Biochemist: The target is a helix-turn-helix type 11 domain-containing protein from a Clostridiaceae bacterium, possibly just one domain of it. The binder is a nanobody, and both chains are numbered sequentially.

Target sequence: MNLSSMKYKIITTFKGTPTQKLLYGYMLDLDMEEVTLSFNKISRDLKLSRRAVIDNINKLCKLGIIRKIPRTGEDGGSLANKYKLM

Starting nanobody: QVQLVESGGGLVQAGGSLRLSCAASGFTSDPVSMHWYRQAPGKEREWVAAIITITGRTHYADSVKGRFTISRDNAKNTVYLQMNSLKPEDTAVYYCNVPQNPSPDEPASYWGQGTQVTVSA

Computed backbone of the complex, before any changes:
Amino acid sequence: MNLSSMKYKIITTFKGTPTQKLLYGYMLDLDMEEVTLSFNKISRDLKLSRRAVIDNINKLCKLGIIRKIPRTGEDGGSLANKYKLM
Amino acid sequence: QVQLVESGGGLVQAGGSLRLSCAASGFTSDPVSMHWYRQAPGKEREWVAAIITITGRTHYADSVKGRFTISRDNAKNTVYLQMNSLKPEDTAVYYCNVPQNPSPDEPASYWGQGTQVTVSA
Repeated sequence: MNLSSMKYKIITTFKGTPTQKLLYGYMLDLDMEEVTLSFNKISRDLKLSRRAVIDNINKLCKLGIIRKIPRTGEDGGSLANKYKLM
Repeated sequence: QVQLVESGGGLVQAGGSLRLSCAASGFTSDPVSMHWYRQAPGKEREWVAAIITITGRTHYADSVKGRFTISRDNAKNTVYLQMNSLKPEDTAVYYCNVPQNPSPDEPASYWGQGTQVTVSA
């Protein structure tokens, strides 16, 4: 299944909010198994508040379609977060 | 109503194989991901494998990678776990899991009742 077909399937069949669909499509376009994300960049790119980005990324994690990867060592909070696209 | 029913567990010797099935019914829309978990006596439940229905991607815990294969039959809405080269440490109750967006009518996740897998030395 190519990327365009996957995006259509998200729009038409994923039982999620428009924001969840948008974020999932955004993540699929990165086309990488692991990716570093900036919530500020996503907020600008998608015209969403930073809080909305964080909340909906967490919801996608709970759905098992992305997974948050802790940083190497214990650096504490980070401006850039690493995720695995499942 | 939503039901997840696992089957295919049993007793097998080390090095053997088993195939687990999870029949899913009652969903109003296709699950976005389907998972296998396992829980050995006295241990916490651990994630084993996942399949993402939209992309078809599969993922495995390191402890089972190369030995277990998750697959899905979309026509029957059934997910399978093929377990090869079984070890005594694979002994556990295996659970099927489907996460959801929670709502007043749906929990955050559905779980089956589990199927016992016992691997003898």

Where is the site?

Structural biologist: It spans target helix residues including M6, K9, I10, Y24, K62 and L63, loop residues F14, K15, G64, I65 and M86, and strand residues R67 and K84. Every structure and outcome here is a computational prediction, with no assay behind it.

Biochemist: The first candidate is H35->T/I54->L/R57->I. In CDR1, H35 grazes target L63 and G64; in CDR2, I54 meets target Y24 and R57 meets target M86. Which binds more strongly, this or the start?

Structural biologist: The start, by a wide predicted margin. The candidate has no reliable placement on the target, so no single mutation can be blamed.

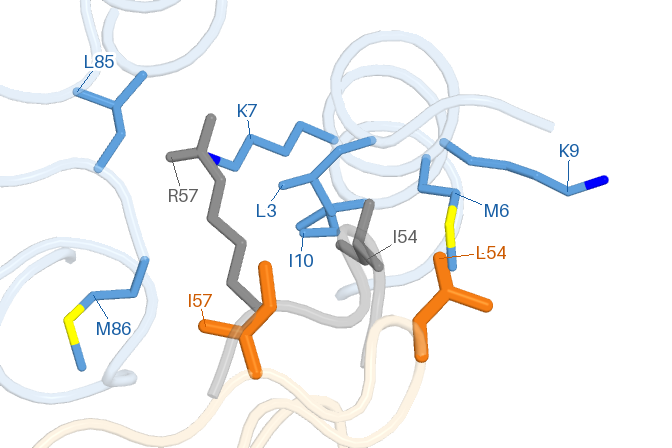
I54->L and R57->I near target M6, K9, I10 and M86, with old side chains gray, new ones orange and target residues blue. Throughout, dashed lines are the polar contacts of just the one model drawn; a bond that most other predictions lack is treated as absent in the text.

Biochemist: Should I expect I52->Y/I54->R to boost binding? In CDR2, I52 lies against target I65 and M86, and I54 against Y24.

Structural biologist: No, expect a steep decline, with no trustworthy pose. A bulky ring and a charge may both be poor substitutes for isoleucine on this nonpolar surface.

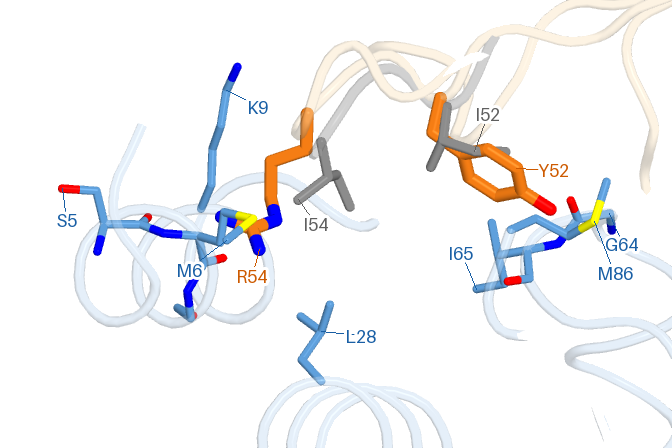
I52->Y and I54->R overlaid on the earlier pose, near target M6, K9, I65 and M86.

Biochemist: Imagine V32->T/R57->F. V32 in CDR1 sits among target F14, L63 and I65, while R57 touches M86. How would affinity compare?

Structural biologist: Predicted affinity is far lower, and the docking is uncertain. Threonine keeps valine's shape but brings a hydroxyl into greasy surroundings. That could be costly, though so could losing the arginine.

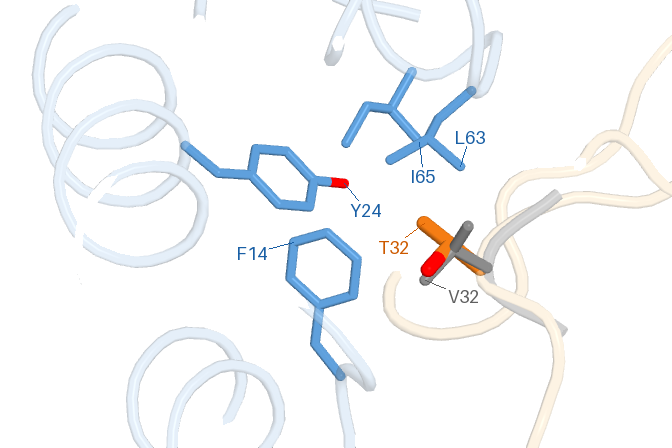
V32->T overlaid on the earlier pose, near target F14, L63 and I65.

Biochemist: In CDR3, N101 hydrogen-bonds to target Q20 and the K15 backbone and touches L63, and E106 forms a salt bridge with K15. Does N101->F/E106->Q weaken binding?

Structural biologist: No, predicted binding looks about the same, so the start stays. F101 rests against target F14, K15, G16 and L63, Q106 has no lasting contact, and framework W47 gains target M86. The new packing may offset the lost polar bonds.

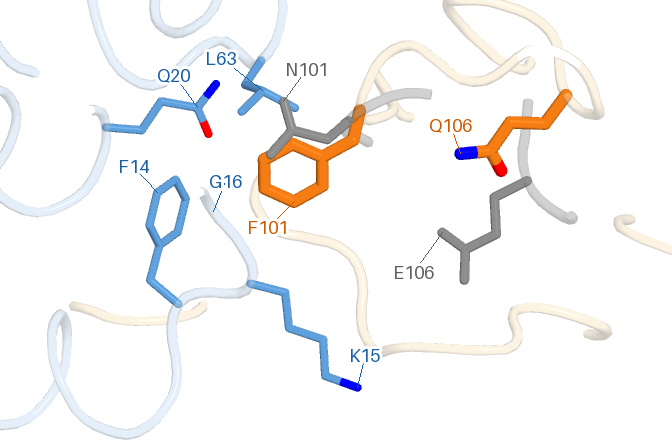
N101->F and E106->Q near target F14, K15, G16, Q20 and L63.

Biochemist: Classify P99->A/A108->P, both in CDR3: enhancing, neutral or detrimental? P99 touches target L63, and A108 has no steady partner.

Structural biologist: Enhancing, in the prediction, and it becomes the best design so far. A99 keeps L63, and P108 reaches target K62. Binder S33 and H35 settle against target G64, with H35 bonding to its backbone, although S29 loses target K15 and N101 loses Q20. Relocating the proline may reshape the loop and seat CDR1 more closely.

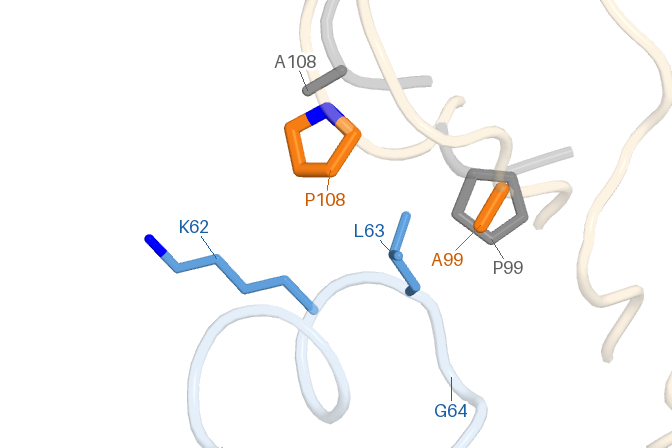
P99->A and A108->P near target K62, L63 and G64.

Biochemist: True or false: Q100->E/N101->G would outperform that design. Q100 only brushes target L63, while N101 lies against K15 and bonds to its backbone.

Structural biologist: False, it is predicted to underperform. Both new residues merely skim L63. Binder E106 gains a salt bridge with target K62, but H35 loses G64 and W47 loses R67. Glycine gives up the hold on K15 and may loosen the loop, though the added charge could also contribute.

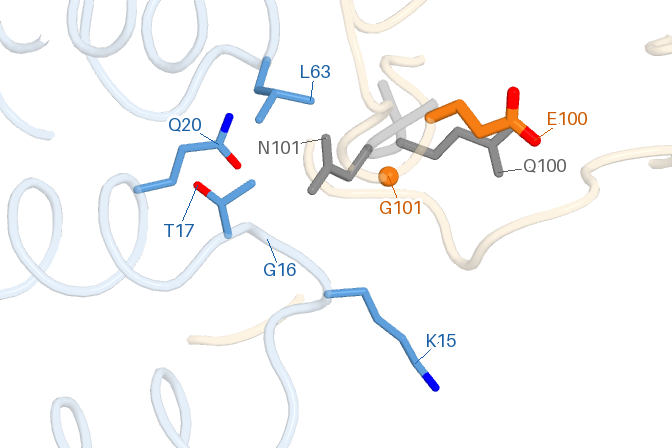
Q100->E and N101->G near target K15, Q20 and L63.

Biochemist: Rank N101->H/E106->D against the best design so far, where N101 holds target K15 and E106 now has no regular contact.

Structural biologist: The candidate appears stronger in the prediction and is carried forward. H101 lies against target F14 and K15, while D106 stays free. Binder I54 gains target T13, and V32 trades F14 for L63. A flat, polar ring plausibly suits this spot between an aromatic residue and a lysine, but the two mutations are not separated.

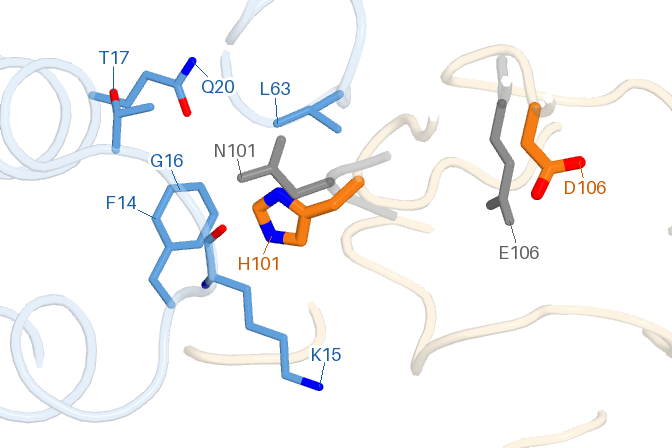
N101->H and E106->D near target F14, K15 and Q20.

Biochemist: Should I expect a boost from S33->R/I54->L? S33 in CDR1 bonds to the target L63 backbone and touches G64. I54 now contacts target K9, I10, T13 and F14, with a backbone hydrogen bond to K9.

Structural biologist: No, expect a large drop, with no dependable pose. Serine sits close against the target's main chain, where arginine may not fit. The leucine's share is unclear.

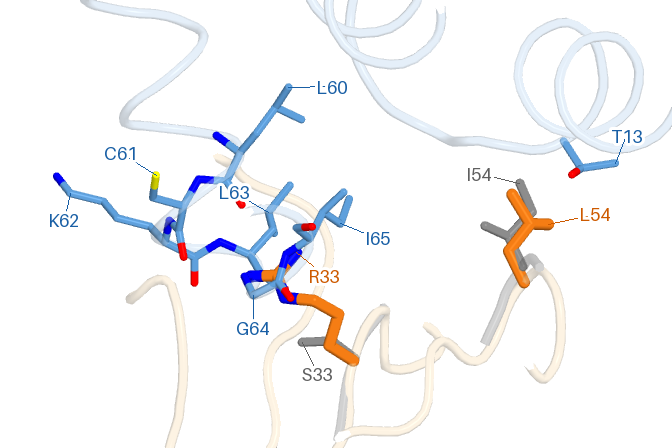
S33->R and I54->L overlaid on the earlier pose, near target T13, L63 and G64.

Biochemist: Suppose the only differences are S33->G/D105->A. S33 holds target L63 and G64, and D105 in CDR3 has no stable contact. What happens to affinity?

Structural biologist: Computed affinity is much lower. Neither new residue engages the target, and the hydrogen bonds from binder H35 to G64 and I54 to K9 disappear. Removing the serine may unsettle its neighbors.

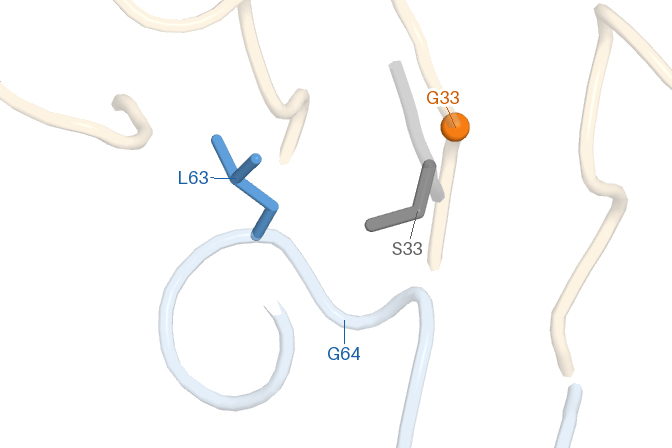
S33->G beside target L63 and G64.

Biochemist: Does I54->R/T55->S weaken binding? I54 occupies the target's K9, I10, T13 and F14 patch, and T55 touches M6.

Structural biologist: Yes, severely in the prediction, with no credible docking. Both candidates with arginine at 54 fare badly, perhaps because it puts positive charge on a largely nonpolar patch beside target K9. Neither isolates it, though.

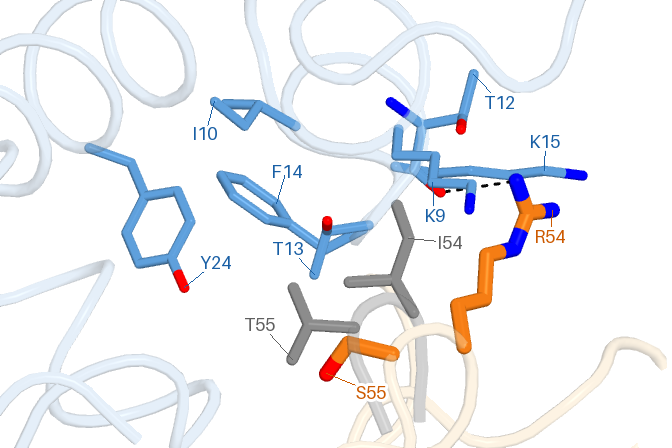
I54->R and T55->S near target K9, I10, T13 and F14.

Biochemist: How would you classify T55->L/H59->W? In CDR2, T55 contacts target M6 and H59 contacts M86.

Structural biologist: Predicted to be strongly detrimental. L55 reaches target M6 and Y24, and W59 spreads over E33, K84 and M86, bonding to the M86 backbone. But binder V32 loses I65 and I54 loses K9. The larger side chains may gain local contacts by shifting the nanobody out of its seat.

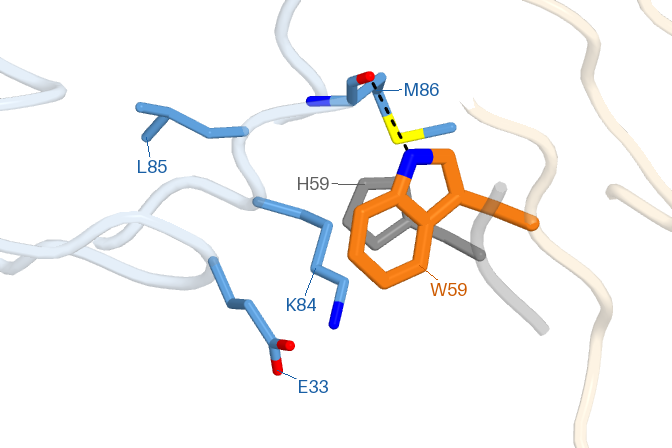
H59->W near target E33, K84 and M86.

Biochemist: True or false: S33->G alone, replacing the serine at target L63 and G64, would outperform the best design so far.

Structural biologist: False, it is predicted to fall far short. G33 makes no persistent contact. Binder R57 gains target M86, but H35 loses its bond to G64, W47 loses R67 and P108 loses K62. This mutation is enough to do the damage, suggesting that serine helps position the surrounding interface.

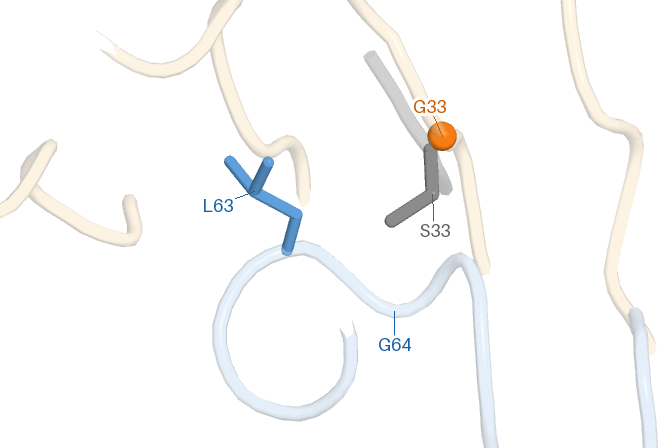
The single mutation S33->G beside target L63 and G64.

Biochemist: Now rank S33->G/D105->A/P108->G against the best design so far. S33 holds target L63 and G64, D105 is free, and P108 touches K62.

Structural biologist: They look equivalent in the prediction, so nothing is carried forward. G33 makes a backbone-to-backbone hydrogen bond with L63, binder H101 gains L63 and R57 gains M86, while A105 and G108 stay unengaged. Adding P108->G offsets the earlier loss, perhaps because a more flexible CDR3 lets the glycine at 33 approach the target.

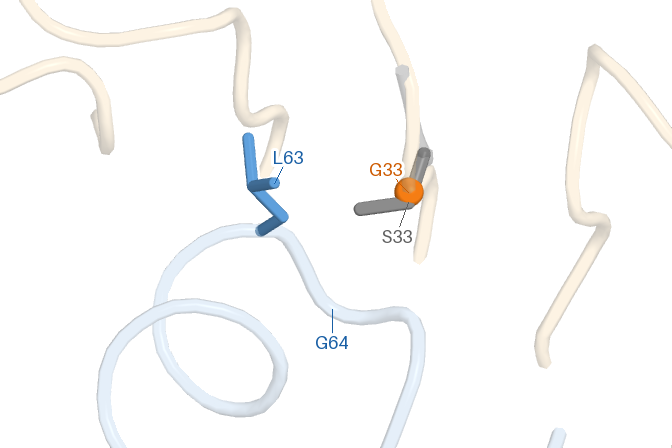
S33->G in the triple mutant, beside target L63 and G64.

Biochemist: Should I expect T58->I to boost binding? This CDR2 threonine has no steady contact with the target.

Structural biologist: Yes, a boost is predicted, and this becomes the best design so far. I58 is also unengaged, but its neighbors R57 and H59 gain target M86 and K84. Binder V32 switches from L63 to F14, and I54 loses T13 and its bond to K9. The effect seems indirect, and the contacts don't fully explain it.

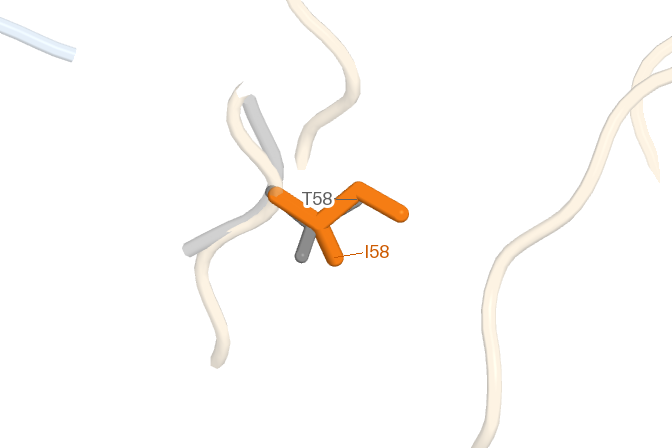
T58->I, with no target residue close enough to be drawn.

Biochemist: Picture I52->M/T55->D/R57->E. I52 touches target M86, T55 touches M6, and R57 touches both. How would affinity compare?

Structural biologist: It is predicted to be far lower, with no convincing pose. Two carboxylates would face methionines, and the target's nearby D31 and terminal carboxylate might repel them. The methionine at 52 can't be judged separately.

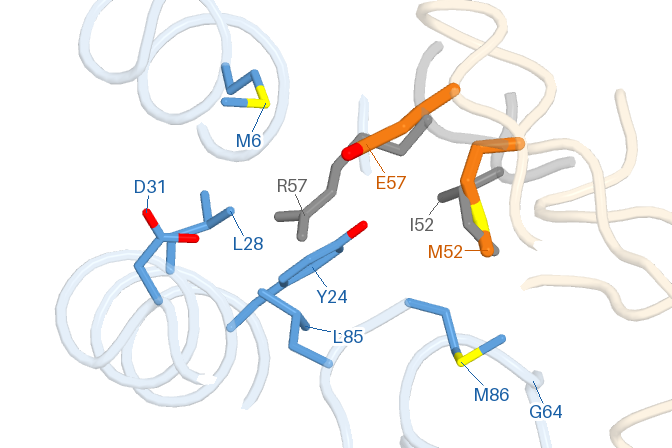
I52->M and R57->E overlaid on the earlier pose, near target M6, D31 and M86.

Biochemist: Does D105->A alone weaken binding? The aspartate still has no regular partner.

Structural biologist: No, predicted binding looks unaffected, and the best design so far stands. Alanine is equally unengaged, as you might expect away from the interface.

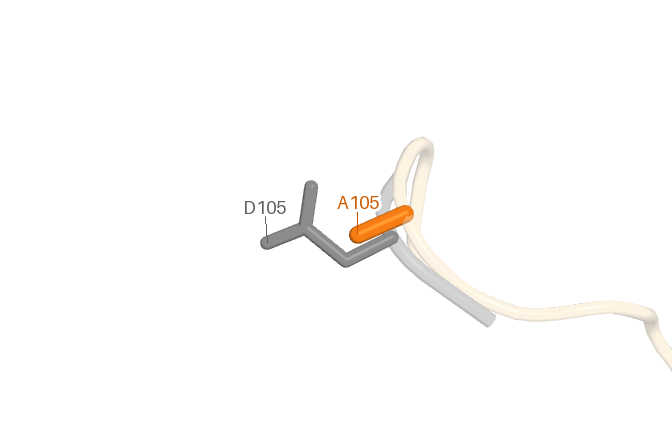
D105->A, with no target residue near enough to be drawn.

Biochemist: Is T53->P/I54->L/D105->A enhancing, neutral or detrimental? T53 in CDR2 and D105 lack steady contacts, while I54 meets target K9, I10 and F14.

Structural biologist: Enhancing, by the prediction, so all three are kept. L54 covers the same residues plus T13, while P53 and A105 stay free. Binder R57 gains a bond to the M86 backbone, and P102 loses target F14 and K15. Since D105->A is neutral alone, the CDR2 pair is the likelier cause, with proline perhaps setting the loop for leucine. The earlier losses with I54->L may reflect its companion mutations or the absence of this proline.

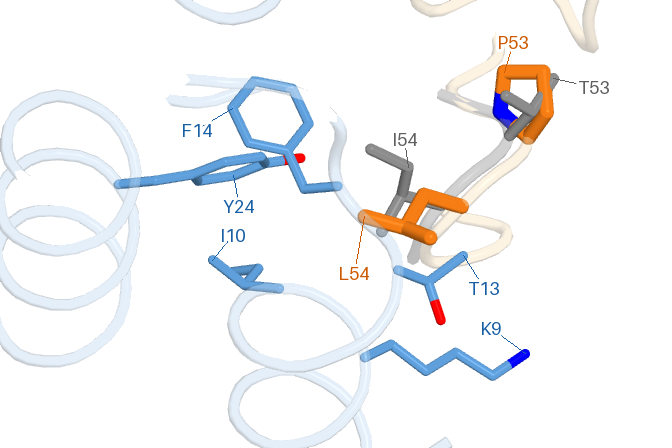
T53->P and I54->L near target K9, I10, T13 and F14.

Biochemist: True or false: S33->Y would outperform the best design so far. S33 still bonds to the target L63 backbone and touches G64.

Structural biologist: False, it is predicted to do far worse, and no reliable pose emerges. As with arginine, there is probably too little room against the target's main chain.

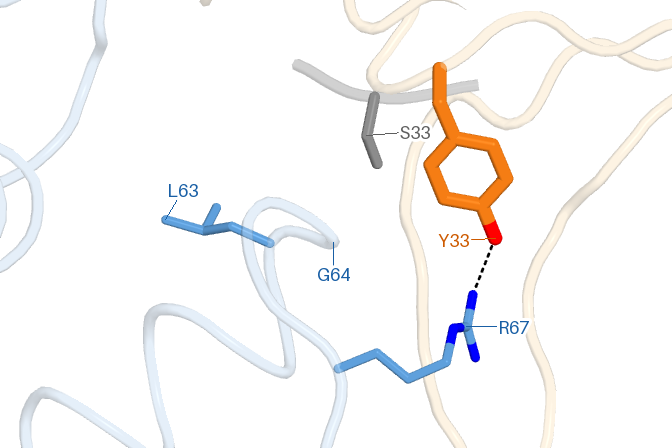
S33->Y overlaid on the earlier pose, near target L63, G64 and R67.

Biochemist: Which design is best overall?

Structural biologist: The one carrying T53->P/I54->L/T58->I/P99->A/N101->H/D105->A/E106->D/A108->P. It is predicted to bind far better than the start, with a confidently modelled interface.

Final nanobody: QVQLVESGGGLVQAGGSLRLSCAASGFTSDPVSMHWYRQAPGKEREWVAAIIPLTGRIHYADSVKGRFTISRDNAKNTVYLQMNSLKPEDTAVYYCNVAQHPSPADPPSYWGQGTQVTVSA

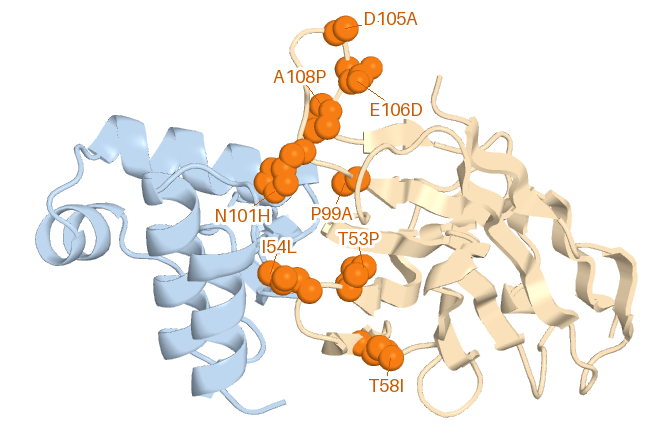
The final complex, with the target pale blue, the binder pale orange and side chains that differ from the start as orange spheres.

Biochemist: So what does this target want from a binder?

Structural biologist: The predictions favor small, polar S33 and its neighbor H35 bonding to the target backbone at L63 and G64, with nonpolar V32 against I65. They favor an aliphatic side chain at binder position 54 over target K9, I10, T13 and F14, and compact T55 against M6. Binder W47, I52, R57 and H59 gather around target M86. In CDR3, they favor small A99 at L63, a ring such as H101 at F14 and K15, and P108 at K62. Positions 53 and 58 may help by shaping CDR2 without contacting the target.

They disfavor bulk at 33, and glycine there is tolerated only in the candidate that also has glycine at 108. Arginine at 54, acids at 55 and 57, and enlarging 55 and 59 together also look best avoided, though that evidence comes from combined mutations.